Substitutions in a Nanobody Directed at a Bacterial Thioesterase

Target, a bacterial thioesterase: MFNSKVTIKSLNKLRNNMVGHVGIEFLEVSEGFIKASMPVDERTTQPFGLLHGGASVVLAETLCSVGALLHIDQEDQVAVGQEINANHIKSVKNGLVYGEAKAIHMGKKTHVWETRIVDEENQLICISRMTVAIITKKK

Starting nanobody, numbered sequentially along its chain: QVQLQESGGGLVQAGGSLRLSCAVSGISVEDLSMYWYRQAPGKQRELVAIIHTFGKTHYADSAKGRFTISRDNTKNTVYLQMDNLKPEDTAVYYCNARRGWDEYWGQGTQVTVSS

Backbone model:
Amino acid sequence: MFNSKVTIKSLNKLRNNMVGHVGIEFLEVSEGFIKASMPVDERTTQPFGLLHGGASVVLAETLCSVGALLHIDQEDQVAVGQEINANHIKSVKNGLVYGEAKAIHMGKKTHVWETRIVDEENQLICISRMTVAIITKKK
Amino acid sequence: QVQLQESGGGLVQAGGSLRLSCAVSGISVEDLSMYWYRQAPGKQRELVAIIHTFGKTHYADSAKGRFTISRDNTKNTVYLQMDNLKPEDTAVYYCNARRGWDEYWGQGTQVTVSS
């Protein structure tokens, strides 16, 4: 089911939207795993100069949605975000953060993905879990 | 069994150069994201450089312009070329490898930069 023909280069070309606007860059993709970076700068900080918790959620949402999409039959199915939660552990002022998403469960109707977001020293800054609904397309 | 072994550390005068090596066994270096960290006495371990599975690199501000990370798939080895060394670069340097959520560390190699 995993689409092994996808490349990082191809994923990064399709960022003409919020993903690109906040500076997300895909770094790795494999079966059940996807990783990207996101800058901590004026695009992603809250008014006091710290990484916005919502920006972390944008990163997690992006990773889980793309990850799920790459593991379904895109001709017959769509992946739609159903629920996401996040716990913010550590603040970050600058540099890059890295999101690493792992499929916990990939069922016929739902996926559950877990994302860890870390700073440049690999310290946990956010842990997130997302449920993705897998919906059959109408004819 | 995955093992990482650093080498190439030593004593060098300020302004000099060293090349660190991280030899990988038990897995192809092509399947790993490879990291160099360093830790000076009394300080927190800090990132120096990254080379991702697809060859993209990242450098901490302290390393930009002076250090270069590279990978040789035929030797299954990752390098950190360190130029224009400063006393502030004195530390134990560690290589670190990750594949998905699996993480591996080397034992470290000492770099000492004298005035």
């Amino acid at each position: 089911m995993f689409n092994s023909k996808v490349t990082i280069k191809s994923l990064n070309k399709l960022r003409n939207n919020m993903v690109g606007h906040v500076g997300i860059e895909f770094l790795e993709v494999s079966e059940g795993f996807i990783k990207a970076s996101m800058p901590v700068d004026e695009r992603t900080t809250q008014p006091f100069g710290l990484l916005h918790g919502g920006a972390s959620v944008v990163l997690a949402e992006t990773l889980c949605s793309v990850g799920a999409l790459l593991h379904i039959d895109q001709e017959d199915q769509v992946a739609v975000g159903q629920e996401i939660n996040a716990n913010h552990i550590k603040s970050v002022k600058n540099g890059l953060v890295y999101g690493e998403a792992k499929a916990i469960h990939m069922g016929k109707k739902t996926h559950v993905w877990e994302t860890r977001i870390v700073d440049e020293e690999n310290q946990l800054i956010c842990i997130s879990r997302m449920t993705v609904a897998i919906i059959t397309k109408k004819k | 069994q995955v093992q990482l072994q650093e080498s190439g550390g030593g004593l060098v005068q300020a302004g000099g150069s060293l090349r660190l090596s991280c030899a990988v066994s038990g897995i192809s270096v092509e399947d790993l994201s490879m990291y160099w960290y360093r830790q000076a006495p009394g300080k927190q371990r800090e990132l120096v450089a990254i080379i991702h599975t697809f060859g993209k690199t990242h450098y901490a501000d302290s390393a930009k312009g002076r250090f270069t990370i590279s990978r040789d798939n035929t030797k299954n080895t990752v390098y950190l070329q360190m130029d224009n060394l400063k006393p502030e670069d004195t530390a134990v340097y560690y290589c670190n490898a990750r594949r998905g959520w699996d993480e591996y560390w080397g034992q470290g190699t000492q770099v000492t930069v004298s005035s």

All structures and binding effects here were predicted by a model, and experiments might show otherwise.

1. Arg98→Lys, in the binder's CDR3 loop, was predicted to favor binding. Lysine kept arginine's salt bridge to target Glu100 and its hydrogen bond to target Asn122, while binder Thr53 gained packing against target Glu28. A smaller cation apparently served this acidic site well. The mutant became the template.

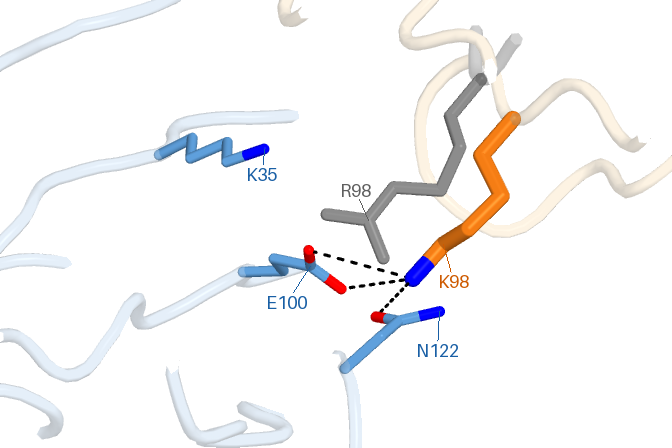
Arg98→Lys is shown with the old side chain gray, the new one orange, and target Lys35, Glu100 and Asn122 blue. In every panel, a dashed line is a polar contact in that particular model; the text follows the consensus of the predictions, so the two can differ.

2. Arg99→Asn + Gly100→Tyr seemed to diminish predicted affinity greatly. In the template's CDR3, Arg99 had no lasting contact and Gly100 grazed target Phe33. The mutant could not be placed reliably on the target, so crowding by tyrosine remained a conjecture. The template was kept.

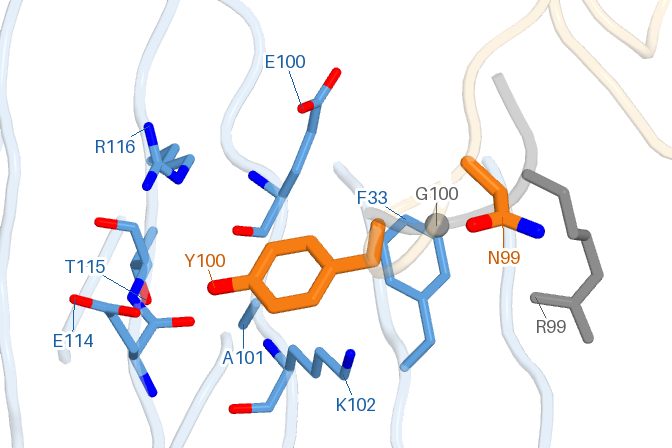
Arg99→Asn + Gly100→Tyr is overlaid on the template's pose, near target Phe33, Glu100, Lys102, Glu114 and Arg116.

3. The model indicated that Ser33→Asn + Lys98→Tyr + Gly100→Tyr severely weakened the interface, and the mutant was dropped. No dependable binding geometry emerged. Binder Ser33, in CDR1, and Gly100 had made only light contacts, but replacing Lys98 removed the charge paired with target Glu100. That loss may have contributed, as may the bulky binder Tyr100 shared with mutant 2.

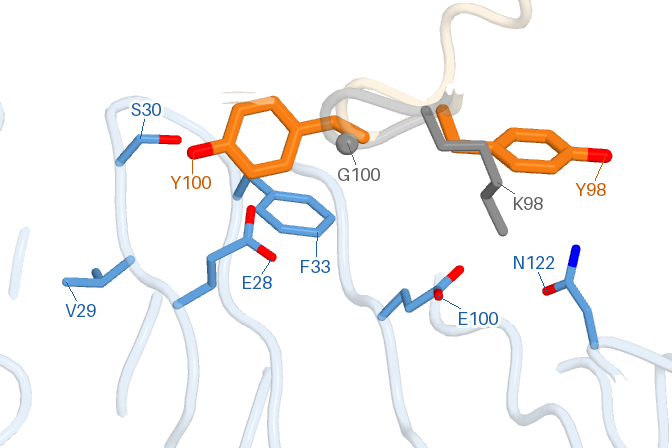
Lys98→Tyr + Gly100→Tyr is overlaid on the template's pose, near target Glu28, Phe33, Glu100 and Asn122.

4. His58→Arg left the binder's predicted hold far looser than the template's and was set aside. This CDR2 histidine had rested against target Glu120 and hydrogen-bonded to its backbone. Arginine might seem a natural partner for glutamate, but in this background the complex was uncertain, and the contacts offered no explanation.

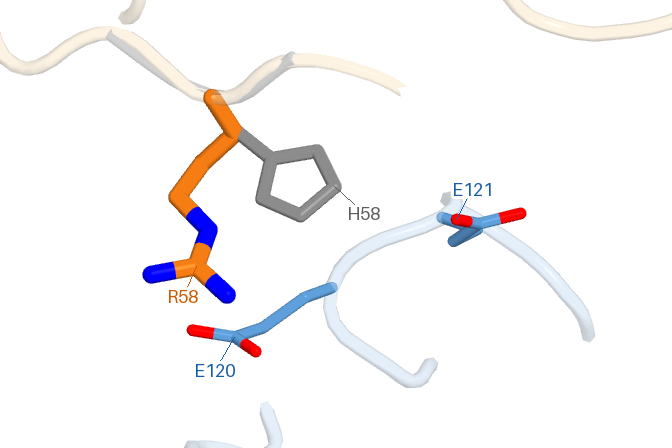
His58→Arg is overlaid on the template's pose, beside target Glu120 and Glu121.

5. Gly100→His + Glu103→Ser rendered the nanobody a more potent binder in the model. In CDR3, histidine lay against target Phe33, which glycine had scarcely reached, while position 103 stayed out of steady contact. Binder Trp101 gained contact with target Ile104, though binder Tyr37 lost its hydrogen bond to target Asn122. Ring-to-ring packing plausibly helped, but neither substitution was tested alone. Both entered the template.

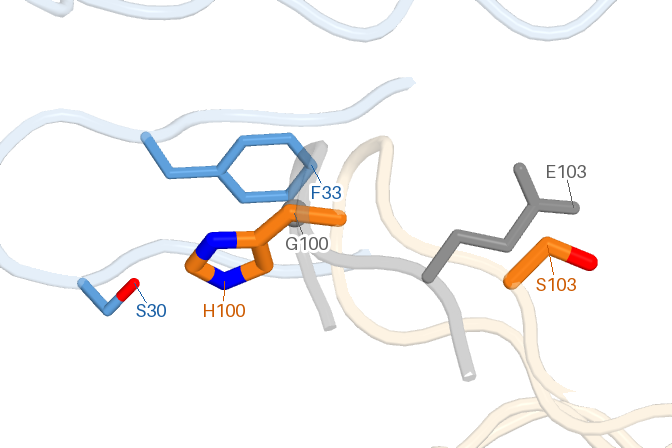
Gly100→His + Glu103→Ser is shown with target Ser30 and Phe33.

6. The Ser33→Asp + Phe54→Leu mutant was expected to bind much less avidly than the template and was discarded. Aspartate formed a salt bridge with target Lys35 but also approached the like charge of target Glu100. In CDR2, leucine gave up most of phenylalanine's contact with target Leu27. Binder Trp101 also lost its hydrogen bond to the target's Glu100 backbone and its packing with Ile104. Repulsion and poorer packing may together have outweighed the new ion pair.

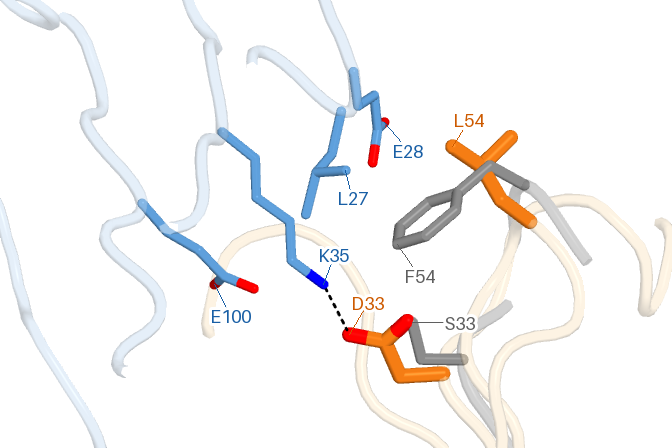
Ser33→Asp + Phe54→Leu is shown with target Leu27, Glu28, Lys35 and Glu100.

7. Ser103→Gln, in CDR3, favored binding in the model and was carried forward. Serine had made no persistent contact, whereas the longer glutamine just reached target Asn122. A neutral amide suited that polar neighbor, although so faint a contact hardly explained the gain.

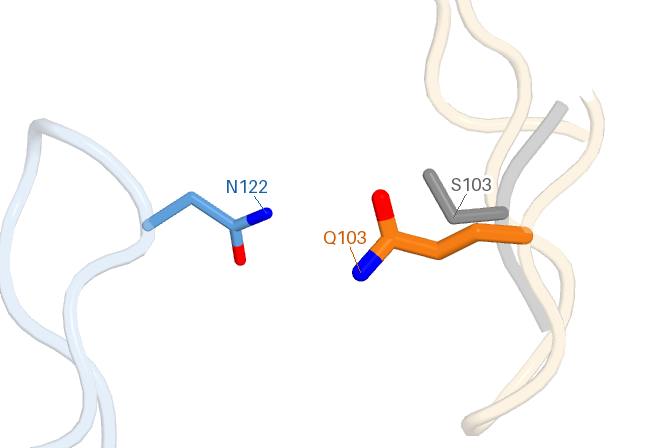
Ser103→Gln is shown with target Asn122.

8. Lys56→Val appeared to reduce computed affinity sharply, so the template stood. The CDR2 lysine had brushed target Leu96 and Tyr98, and the shorter valine found no steady partner in this setting. Such a small change in contacts did not account for so large a decline.

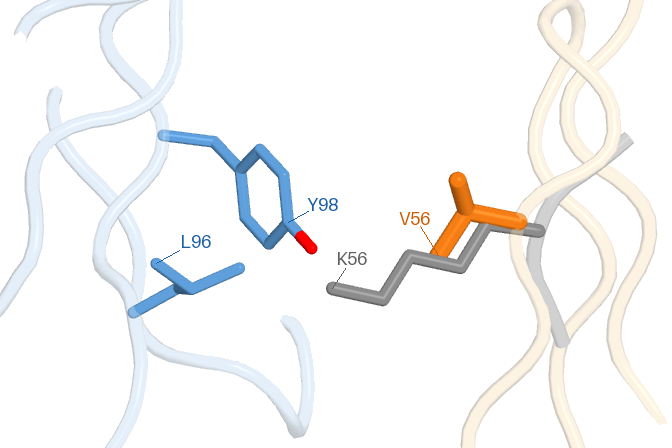
Lys56→Val is shown with target Leu96 and Tyr98.

9. According to the model, His52→Leu + His100→Arg + Trp101→Ser greatly weakened the interface. Binder His52 had leaned on target Tyr98, and His100 had engaged target Ser30 and Phe33. Binder Trp101 had covered target Lys102, Ile104, Glu114 and Arg116, a surface that serine could hardly span. Losing the indole was therefore a plausible cause, though it was not isolated. The mutant had no reliable docked position and was dropped.

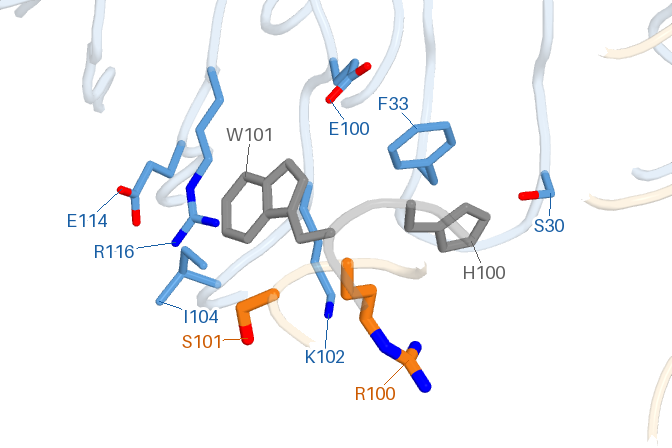
His100→Arg + Trp101→Ser is overlaid on the template's pose, near target Ser30, Phe33, Lys102, Ile104, Glu114 and Arg116.

10. Lys56→Tyr + His58→Gln + Trp101→Ile left the modelled hold much looser, with no trustworthy arrangement of the complex. Isoleucine, though hydrophobic, lacked tryptophan's broad face and ring NH. The other substitutions replaced residues facing target Leu96, Tyr98 and Glu120, so the cause could have lain in either loop. The template was retained.

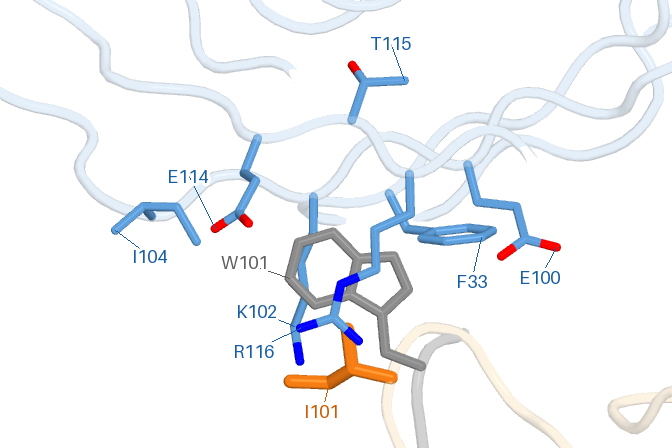
Trp101→Ile is overlaid on the template's pose, near target Phe33, Glu100, Lys102, Ile104, Glu114 and Arg116.

11. Phe54→Ile + His58→Asn made the binder neither appreciably more nor less potent in predicted binding. Isoleucine kept contact with target Leu27 and added Ile8, while asparagine exchanged packing against target Glu120 for glancing contacts with Leu96 and Tyr98. Binder Ser33 gained a hydrogen bond to target Lys35, and binder Tyr37 engaged target Glu121 and Asn122. However, binder Leu47 and Trp101 lost packing with target Glu121 and Ile104, respectively. Gains and losses seemingly cancelled, and the template was unchanged.

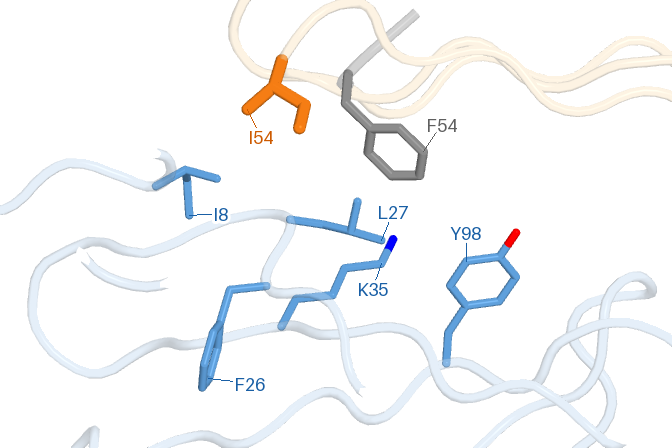
Phe54→Ile is shown with target Ile8, Phe26, Leu27, Lys35 and Tyr98.

12. The Ser33→Asp + His58→Tyr + His100→Gly mutant was predicted to bind far less avidly and was not kept. Tyrosine lay against target Glu120 and Glu121, but glycine surrendered histidine's hydrogen bond to target Ser30 and most of its contact with Phe33. As in mutant 6, aspartate paired with target Lys35 close to Glu100, and binder Trp101 lost the same contacts. The recurrence suggested that an acid was poorly suited to binder position 33.

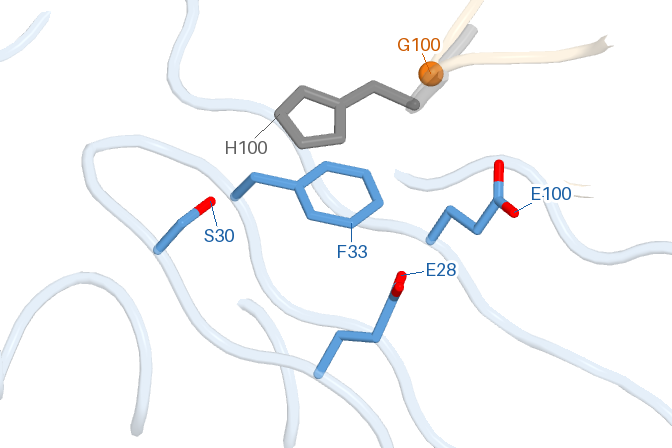
His100→Gly is shown with target Glu28, Ser30, Phe33 and Glu100.

13. Phe54→Glu + Lys56→Val + His58→Arg, all in CDR2, was predicted to favor binding and gave the new template. Position 54 moved from target Leu27 to Ile8, and valine took over the hydrophobic contact with Leu27. Arginine lay along target Leu96 and formed a salt bridge with Glu120. Binder Tyr37 gained hydrogen bonds to the target's Glu120 backbone and Asn122, and replaced binder Leu47 against target Glu121. Binder Trp101 lost contact with target Ile104. Since Val56 and Arg58 had each fared badly alone, their value apparently depended on the surrounding binder residues, perhaps through a reseating of the loop.

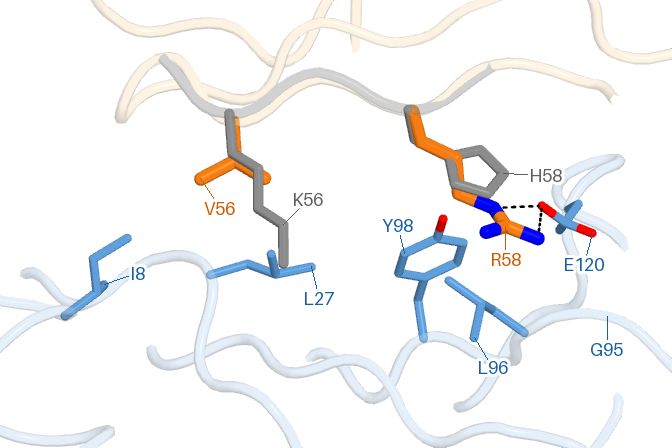
Lys56→Val + His58→Arg is shown with the old binder laid onto the new pose, near target Ile8, Leu27, Leu96, Tyr98 and Glu120.

14. The model found that Ser33→Pro + Tyr35→Pro + His100→Val markedly weakened the interface, leaving the binder's placement unresolved. The substitutions removed the tyrosine that hydrogen-bonded to target Lys35 and the ring that met target Phe33. Two prolines, rigid and lacking a backbone NH, may also have distorted CDR1. None was adopted.

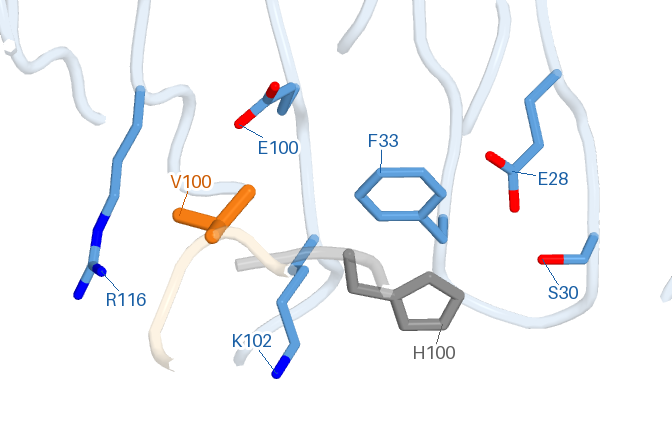
His100→Val is overlaid on the template's pose, near target Glu28, Ser30, Phe33 and Glu100.

15. Ser33→Thr + Ile50→Ser + Thr53→Ser greatly weakened the modelled interface, and the template was kept. In CDR2, Ser50 lost isoleucine's contact with target Tyr98, and Ser53 only skimmed target Glu28, where threonine had packed. Binder Tyr37 also disengaged from target Glu120, Glu121 and Asn122. Binder Thr33, His52 and His100 gained hydrogen bonds to target Lys35, Tyr98 and Glu28, respectively, and binder Leu47 returned to target Glu121. These gains apparently could not offset the losses.

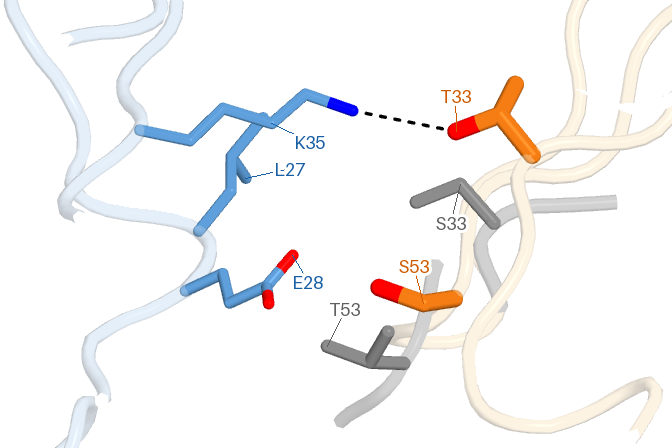
Ser33→Thr + Thr53→Ser is shown with target Leu27, Glu28 and Lys35.

16. Leu32→Ala + Thr57→Ile + Asn96→Ser left the predicted hold tighter than the template's, and all three were retained. Positions 32, in CDR1, and 57, in CDR2, had no stable target contact before or after, while position 96, in CDR3, lost a marginal one with target Asn122. The contacts did not explain the gain, though an indirect effect on loop shape was possible.

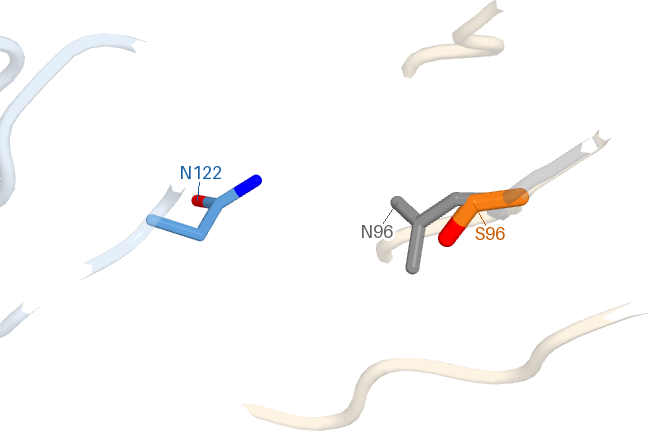
Asn96→Ser is shown with target Asn122.

Mutant 16 was the best design overall, with a confidently modelled interface and far better predicted binding than the starting nanobody. It carried Leu32→Ala + Phe54→Glu + Lys56→Val + Thr57→Ile + His58→Arg + Asn96→Ser + Arg98→Lys + Gly100→His + Glu103→Gln.

Final sequence: QVQLQESGGGLVQAGGSLRLSCAVSGISVEDASMYWYRQAPGKQRELVAIIHTEGVIRYADSAKGRFTISRDNTKNTVYLQMDNLKPEDTAVYYCSAKRHWDQYWGQGTQVTVSS

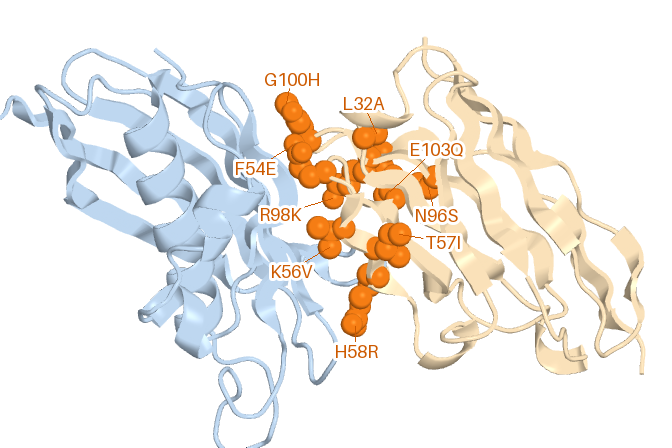
The final complex is shown with the target pale blue, the binder pale orange, and side chains that differ from the start as orange spheres.

In the binder's CDR3, the predictions favored a cation at 98 for target Glu100 and Asn122, histidine at 100 against target Phe33, and glutamine at 103 beside target Asn122. They also favored keeping the broad ring of Trp101 across target Lys102, Glu114 and Arg116. In CDR2, they favored Ile50 and His52 packed against target Tyr98, and Thr53 against target Glu28. Hydrophobic Val56 on target Leu27 and cationic Arg58 on target Glu120 were favored when introduced together with Glu54. Small, neutral Ser33 and framework Tyr37 supplied further hydrogen bonds from the binder.

The predictions disfavored Val56 or Arg58 introduced alone. They also disfavored binders with aspartate at 33, prolines in CDR1, serines at 50 and 53, tyrosine at 98 or 100, or a smaller residue at 101, although each of these was tested only alongside other substitutions.